A binder to this site on the DUF3299 domain-containing protein from Flavobacteriaceae faced a mixed chemical surface. Aromatic and aliphatic side chains, many of them on loops, lay among charged groups and backbone hydrogen-bonding partners. Covering a nonpolar group is generally favorable, whereas covering a polar one costs energy unless its bonds to water are replaced.

Target sequence: MHKIAFLILFFIVTKFNLFSQEKLTWHDLADVKFYNVYSVKYDDIFLKPRFGPIIKSYQGAQIRIRGYFLDFSIEEDEFFIVSKNPRSSCFFCGAAGPESIVEVVFKQNPKFKTDQIVEVTGVLELNTDDVDHCNYILKEATGRLIN

Starting binder, a helical miniprotein of 93 residues: SRIAEEVKKLMEELAEIVRKFPLTGLEKRLFRHFVRNAEKAKEHPEKAAEYIDKALSALYTLQVELNGRGAPEELREAVAEYGQRIEEKAAEL

Modelled complex:
């Protein structure tokens, strides 16, 4: 009985660990609509997101997503992206929605290069109001190269 | 360099058009990235080709996003037209 109770507790604890990190797909991020909204602060009209209930349920959760690493950094201004699609090199080559790009804020500067496929893990922030950042952000992120 | 100055001027002309349209946070961040690279190309002529390449990458990405949401035709056409003119200037480097 004592050993059986310990095994049951161990099994429960390991299942909780398996559910603490969620794999997101690019389809999951598509749970969003954009609306024109007047901003008093900027005296201007912006396209602001209204996130749906599916993606809202991941707000603040640790998630992972796989995609193409894009480095848009300029000097001290770091701008790292994970994209559904590889870097475009022409003006007639495609179409993708705002859910196709996630901004990534790494714990430590990454050693990835543009167009490498990576899996990044981080805390999901759904950004409505900060004009200096993308609408989807992974904070405190780490990543690994996918072969 | 003269090419970097011409690219910055094209950037400024495009910026006046873009200001007329509401953008998403992603699109604003991409456009700001384009503007900053065009400015850096003028400030650092010895690295102008590198900065202009990064500026074009931001515009290509912006165009894909604008197409994806069906942004107004005037906006999509302006980004493509000015992007192609910047490409032509970059080829002169």
């Amino acid at each position: 009985m004592h050993k059986i109770a310990f095994l049951i507790l161990f099994f429960i604890v390991t299942k909780f660990n398996l559910f603490s990190q969620e794999k997101l797909t690019w389809h999951d991020l598509a749970d969003v609509k954009f609306y024109n909204v007047y901003s008093v602060k900027y005296d201007d009209i912006f396209l602001k997101p209204r996130f749906g209930p599916i993606i809202k349920s991941y707000q603040g959760a640790q998630i992972r997503i796989r995609g193409y690493f894009l480095d848009f950094s300029i000097e001290e201004d770091e701008f790292f992206i994970v994209s559904k699609n590889p870097r475009s090199s022409c003006f007639f080559c495609g179409a993708a929605g705002p859910e196709s790009i996630v901004e990534v804020v790494f714990k430590q500067n990454p050693k990835f290069k543009t167009d490498q496929i990576v899996e990044v893990t981080g805390v999901l922030e759904l950004n409505t109001d900060d004009v200096d950042h993308c609408n989807y952000i992974l904070k405190e992120a780490t990543g690994r190269l996918i072969n | 360099s003269r090419i970097a100055e011409e690219v910055k001027k094209l950037m400024e002309e495009l910026a006046e058009i873009v200001r007329k349209f509401p953008l998403t946070g992603l699109e604003k961040r991409l456009f700001r990235h384009f503007v900053r690279n065009a400015e850096k190309a003028k400030e650092h002529p010895e690295k102008a080709a590198e900065y202009i390449d990064k500026a074009l990458s931001a515009l290509y990405t912006l165009q894909v996003e604008l197409n994806g949401r069906g942004a107004p035709e005037e906006l999509r056409e302006a980004v493509a037209e000015y992007g192609q003119r910047i490409e032509e200037k970059a080829a002169e480097l």

All structures and outcomes here were computed, so they reflect the predicted quality of the interface and rest on no experiment. Each step made one change to the template, the best design up to that point, and was judged against it.

Step 1 was L56I, in helix 3 of the binder, where the leucine grazed the target's F91. By the model, the variant was about as likely to bind as the template, which was kept. Isoleucine made the same marginal contact, suggesting that the branching of this side chain mattered little.

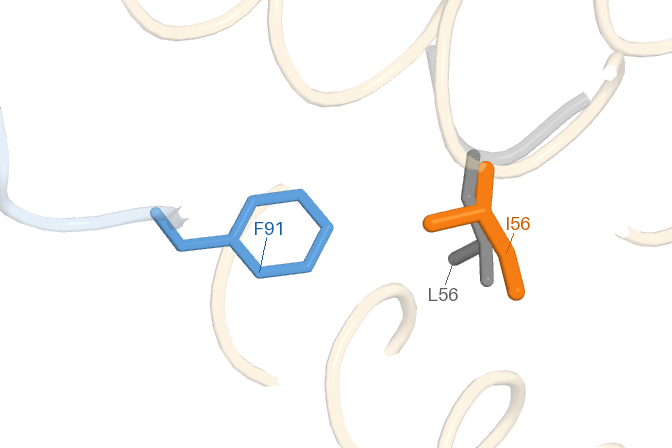
L56I is shown beside target F91, with the old side chain in gray, the new one in orange and the target's residues in blue. Throughout, dashed lines are the polar contacts of just the one model drawn; a bond that most other predictions lack is treated as absent in the text.

Step 2, L14V, shortened a helix 1 residue that had no lasting contact with the target. The predicted likelihood of binding hardly moved, and leucine stayed. Valine also made no steady contact. Elsewhere, the backbone of binder G25 and L26 gained hydrogen bonds to target N135, and binder L56 gained packing on target F91 as binder E87 lost it, with no evident net effect.

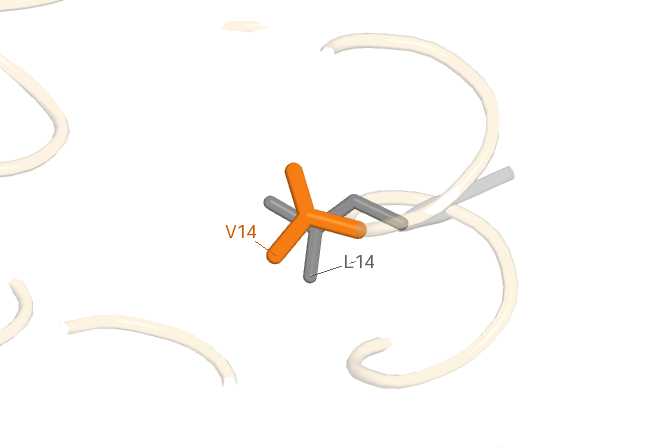
L14V is shown with no target residue near enough to draw.

In step 3, L59A trimmed a helix 3 leucine that rested against target F91. The model found binding about equally likely, so the template stood. Alanine still reached F91, which may explain why the larger side chain was dispensable.

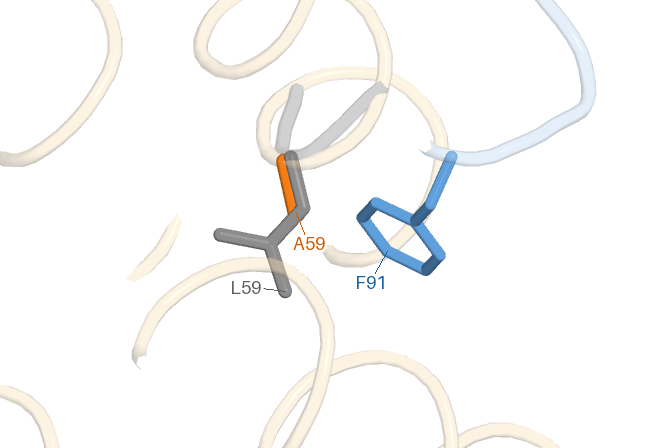
L59A is shown with target F91.

Step 4 was R29F, in helix 2. The arginine formed a salt bridge with target D77, lay against F79 and donated a hydrogen bond to the backbone of D132. The variant was less likely to bind, by the model, and was set aside. The binder adopted a different pose, with phenylalanine against target I74 and F79. Nonpolar contact apparently did not make up for the arginine's polar bonds.

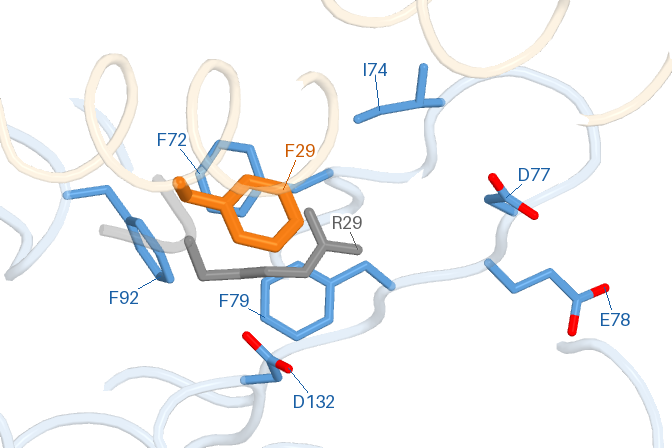
R29F is shown among target residues including I74, D77, F79 and D132.

Step 5, A80K, lengthened a helix 4 residue that just brushed target F91. Predicted binding was essentially unchanged, and alanine was retained. Lysine extended across target F91 and F92, but the added contact brought no clear benefit.

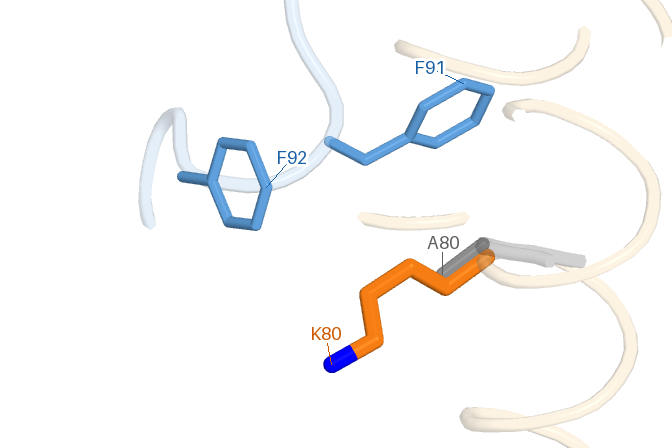
A80K is shown with target F91 and F92.

Step 6 introduced R69Y in helix 3, where the arginine leaned on target L47. The model rated this variant less likely to bind, and it was dropped. Tyrosine contacted target F34, L47 and P98 and hydrogen-bonded to the F34 backbone, while binder K28 gained contact with target V131. These richer contacts did not explain the decline.

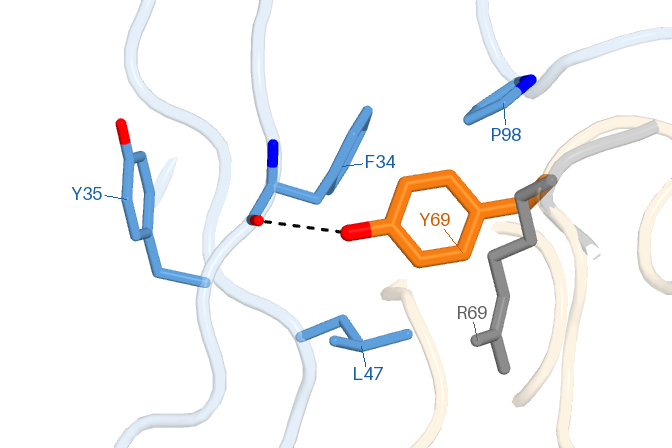
R69Y is shown with target F34, Y35, L47 and P98.

Step 7, R29L, again replaced the arginine that engaged target D77, F79 and D132. Binding became far less likely in the model, so arginine remained. Leucine touched target F79 and F92 but made no polar bonds. Binder P22 and L26 also lost contact with target F46 and P98, respectively, and binder H33 lost its hydrogen bond to target F72. Together with R29F, this suggested that the acidic patch called for a positively charged hydrogen-bond donor.

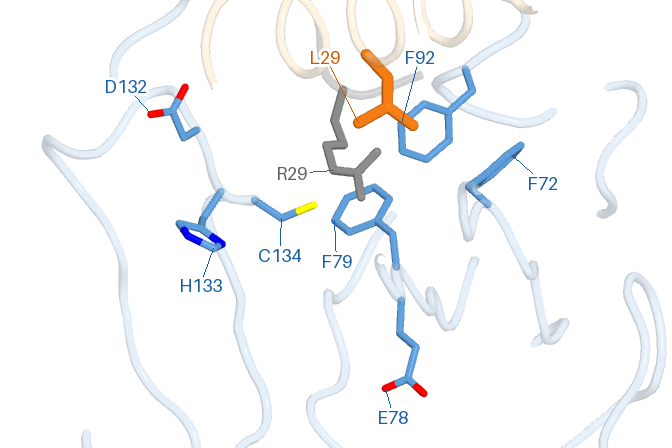
R29L is shown among target residues including F79, F92, D132 and H133.

In step 8, R32M removed a helix 2 arginine that paired with target D132 and hydrogen-bonded to the backbone of V131. The variant was predicted to be about as likely to bind, and the template was kept. Methionine made no steady contact with the target. The lost bonds may have been worth little, as is common for polar contacts exposed to water.

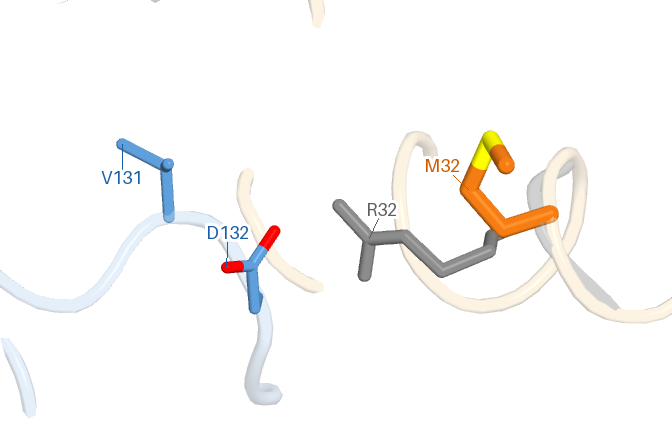
R32M is shown with target V131 and D132.

Step 9, D53E, extended a helix 3 aspartate that lay at the edge of contact with target R87. The model saw no real difference, and aspartate stayed. Glutamate found no lasting partner, so the change seemed to cost only a contact that was already marginal.

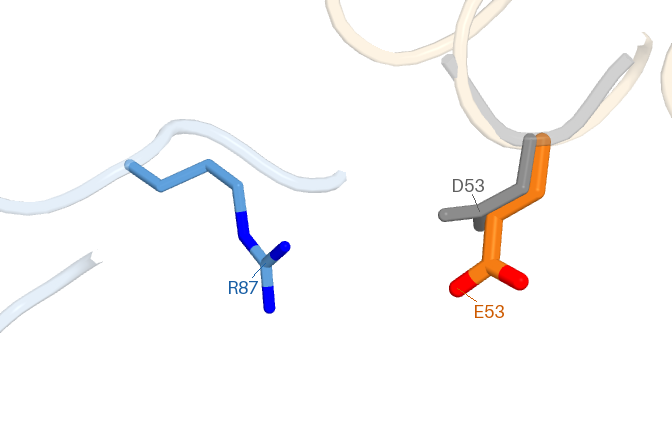
D53E is shown with target R87.

Step 10 was H33M, in helix 2. The histidine sat against target F72, I74 and F79 and hydrogen-bonded to the F72 backbone. The computed chance of binding held level, and the change was not adopted. Methionine kept contact with both aromatic rings, while binder Y51 picked up target I74. Nonpolar packing may have offset the missing hydrogen bond.

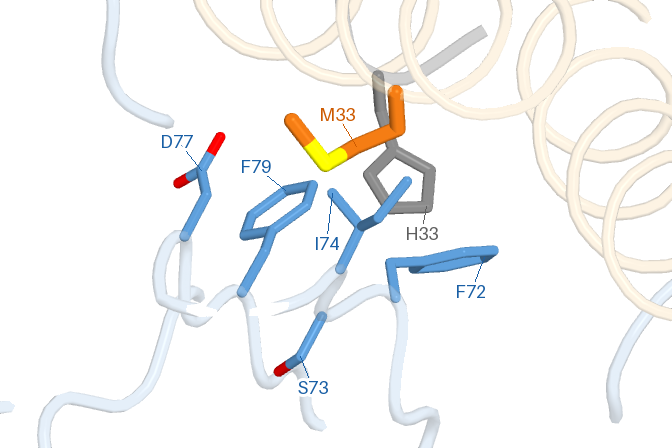
H33M is shown with target F72, S73, I74, D77 and F79.

Step 11, Y60E, replaced a helix 3 tyrosine that lay along target S88, S89, C90 and F91. By the model, the result was less likely to bind, and tyrosine was kept. Glutamate only skimmed target R87 and S88. New contacts elsewhere, including a salt bridge from binder D53 to target R87, apparently could not replace the broad surface of the ring.

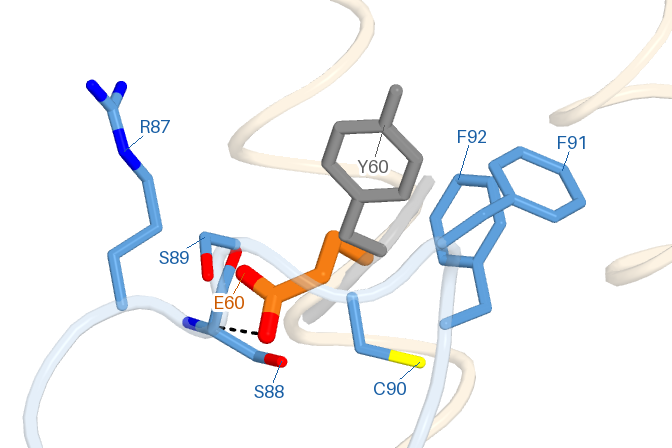
Y60E is shown beside the target segment from R87 to F92.

Step 12 made the change E65M in helix 3, where the glutamate hydrogen-bonded to target S100. This variant was more likely to bind, by the model, and became the template. Methionine settled against target P98 and I101, and the pose shifted. Binder P22 and L23 released target I45, F46 and L47, while binder T24 met target F46. Binder L26 gained contact with target F79 and a backbone-to-backbone hydrogen bond with V131. A flexible nonpolar side chain probably suited the proline and isoleucine better than a carboxylate, which is costly to remove from water.

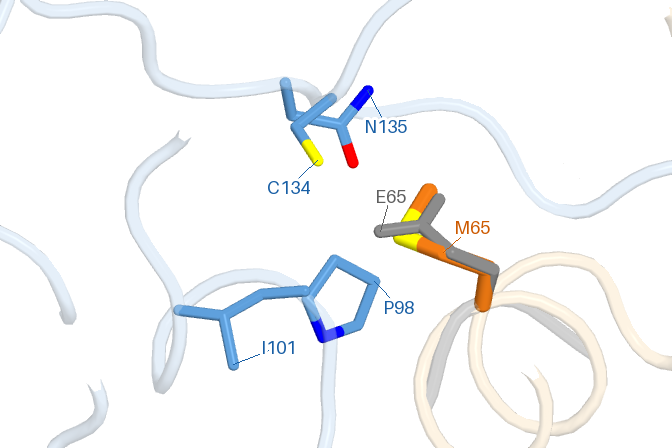
E65M is shown with target P98, I101, C134 and N135, with the old binder superimposed on the new pose.

Step 13 added G25R to the template carrying M65. The glycine, in helix 2, made only glancing contact with target V131 and D132. The model judged binding more likely, and this change was also carried forward. Arginine lay against target Y42 and V131 and formed a salt bridge with D132. Elsewhere, the backbone of binder D53 gained a hydrogen bond to target R87, and binder R29 lost one to target E78. The gain plausibly came from arginine's dual character, with a hydrocarbon stem for packing and a charged tip for the aspartate.

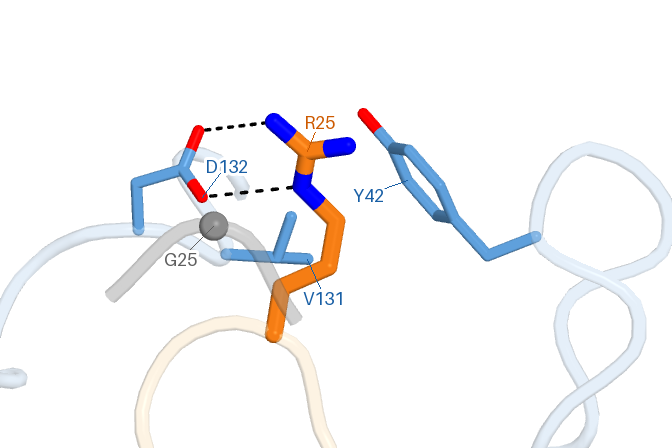
G25R is shown with target Y42, V131 and D132.

Step 14 was M65Q, made on the template that now held R25 and M65, with the methionine resting on target P98. The variant was far less likely to bind, by the model, and was discarded. Glutamine hydrogen-bonded to target S100 and the backbone of A96 and G97. The pose shifted, restoring the original contacts of binder P22 and L23 but costing R25 its packing on target Y42 and its salt bridge with D132. Since glutamate and glutamine both fared worse than methionine, nonpolar contact here appeared to support the more favorable pose.

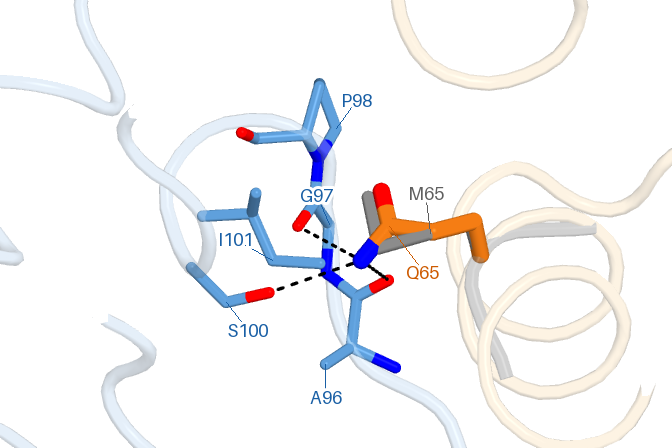
M65Q is shown with target A96, G97, P98, S100 and I101, with the old binder superimposed on the new pose.

In step 15, L56N replaced a leucine that, in the current template, pressed against target R87 and F91. The predicted likelihood of binding fell steeply, and leucine stayed. Asparagine kept only F91, and binder R25 lost its side-chain contacts with target Y42, V131 and D132. Isoleucine had been tolerated here, although in the earlier pose, so the loss of nonpolar character was a plausible cause.

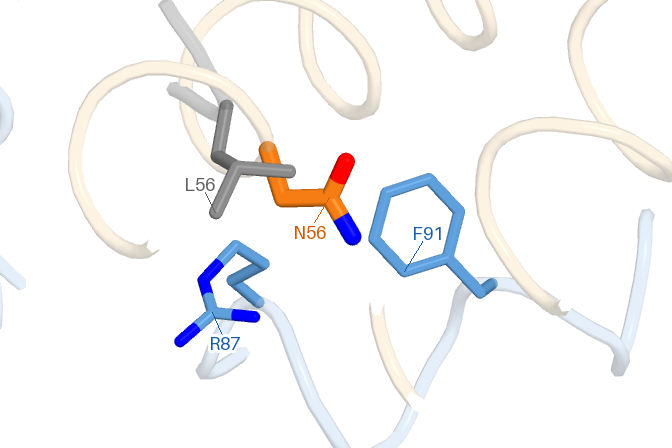
L56N is shown with target R87 and F91.

Step 16, G68A, added a methyl group to a helix 3 glycine that lightly touched target L47 and P98. The model found the variant far less likely to bind, leaving the template in place. Alanine contacted P98, but binder R25 lost its packing on target Y42 and V131, and binder L26 lost its backbone bond to V131. Even a methyl group may have been enough to disturb the close fit of the two proteins.

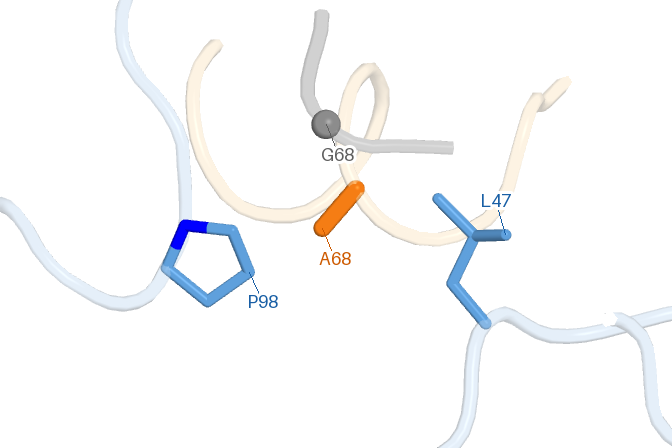
G68A is shown with target L47 and P98.

Step 17 was N37E, in helix 2, where the asparagine hydrogen-bonded to the backbone of target F72. Binding was much less likely by the model, and asparagine was retained. Glutamate had no stable contact, and binder R25 again lost its side-chain interactions. A carboxylate cannot donate a hydrogen bond as an amide can, and its charge may also have been unwelcome near the target's acidic D71 and E75.

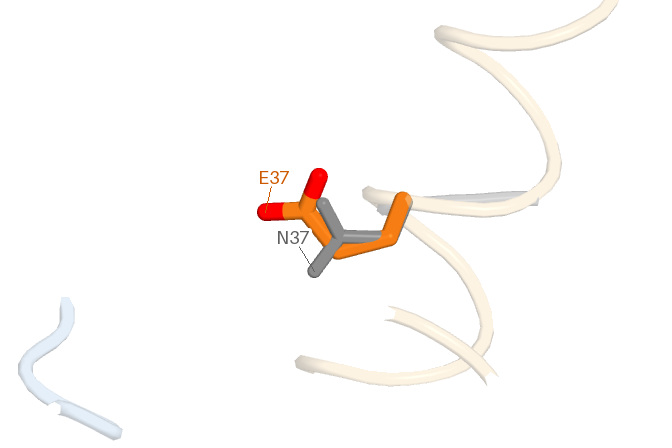
N37E is shown with the old binder superimposed on the new pose and no target residue near enough to draw.

Step 18, H33R, replaced the histidine that now lay against target F72 and F79 and hydrogen-bonded to D77. The variant was predicted to be far less likely to bind and was rejected. The model could not place the binder reliably, so no new contacts could be assigned. Given that methionine had been tolerated in the earlier template, arginine may have been too long or too highly charged for the space beside the two rings.

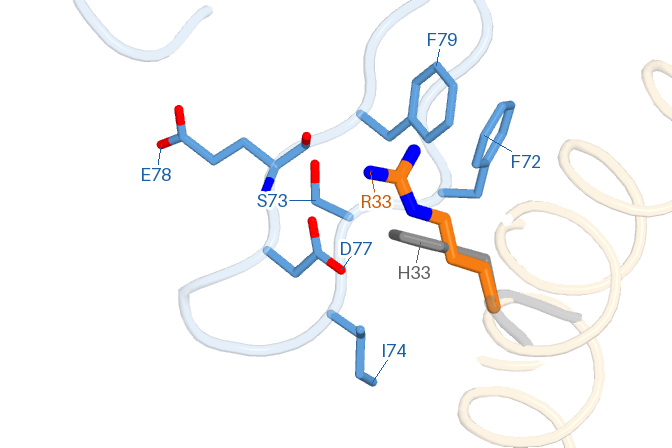
H33R is shown near target residues including F72, D77 and F79, with the variant superimposed on the template's pose.

The best design overall was G25R/E65M. By the model, it was far more likely to bind than the starting design, and its interface was predicted with confidence.

Final sequence: SRIAEEVKKLMEELAEIVRKFPLTRLEKRLFRHFVRNAEKAKEHPEKAAEYIDKALSALYTLQVMLNGRGAPEELREAVAEYGQRIEEKAAEL

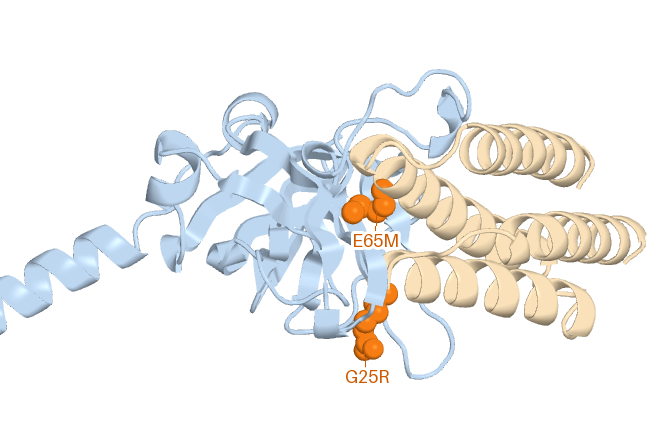
The whole final complex is shown with the target in pale blue, the binder in pale orange and the side chains changed by G25R/E65M as orange spheres.

For this target, the predictions favored a binder that engaged mainly through helices 2 and 3. On helix 2, they favored arginine at position 25, reaching target Y42, V131 and D132, and at position 29, pairing with target D77 and E103. Binder L26, L30 and H33 covered the target's F72 and F79 region, with a neutral amide at position 37 bonding to the F72 backbone. On helix 3, they favored a nonpolar residue at 56 and tyrosine at 60 against target R87 and F91, methionine at 65 against target P98, and glycine at 68.

The predictions argued against hydrophobic replacements at binder position 29, arginine at 33, glutamate at 37 or 60, polar side chains at 56 or 65, added bulk at 68 and tyrosine at 69. Positions 14, 32, 53, 59 and 80 tolerated the changes tried, at least in the starting pose. Extra contacts alone were a poor guide: the model favored positive charge at selected positions facing the target's acidic groups, together with nonpolar side chains over its aromatic and proline surfaces.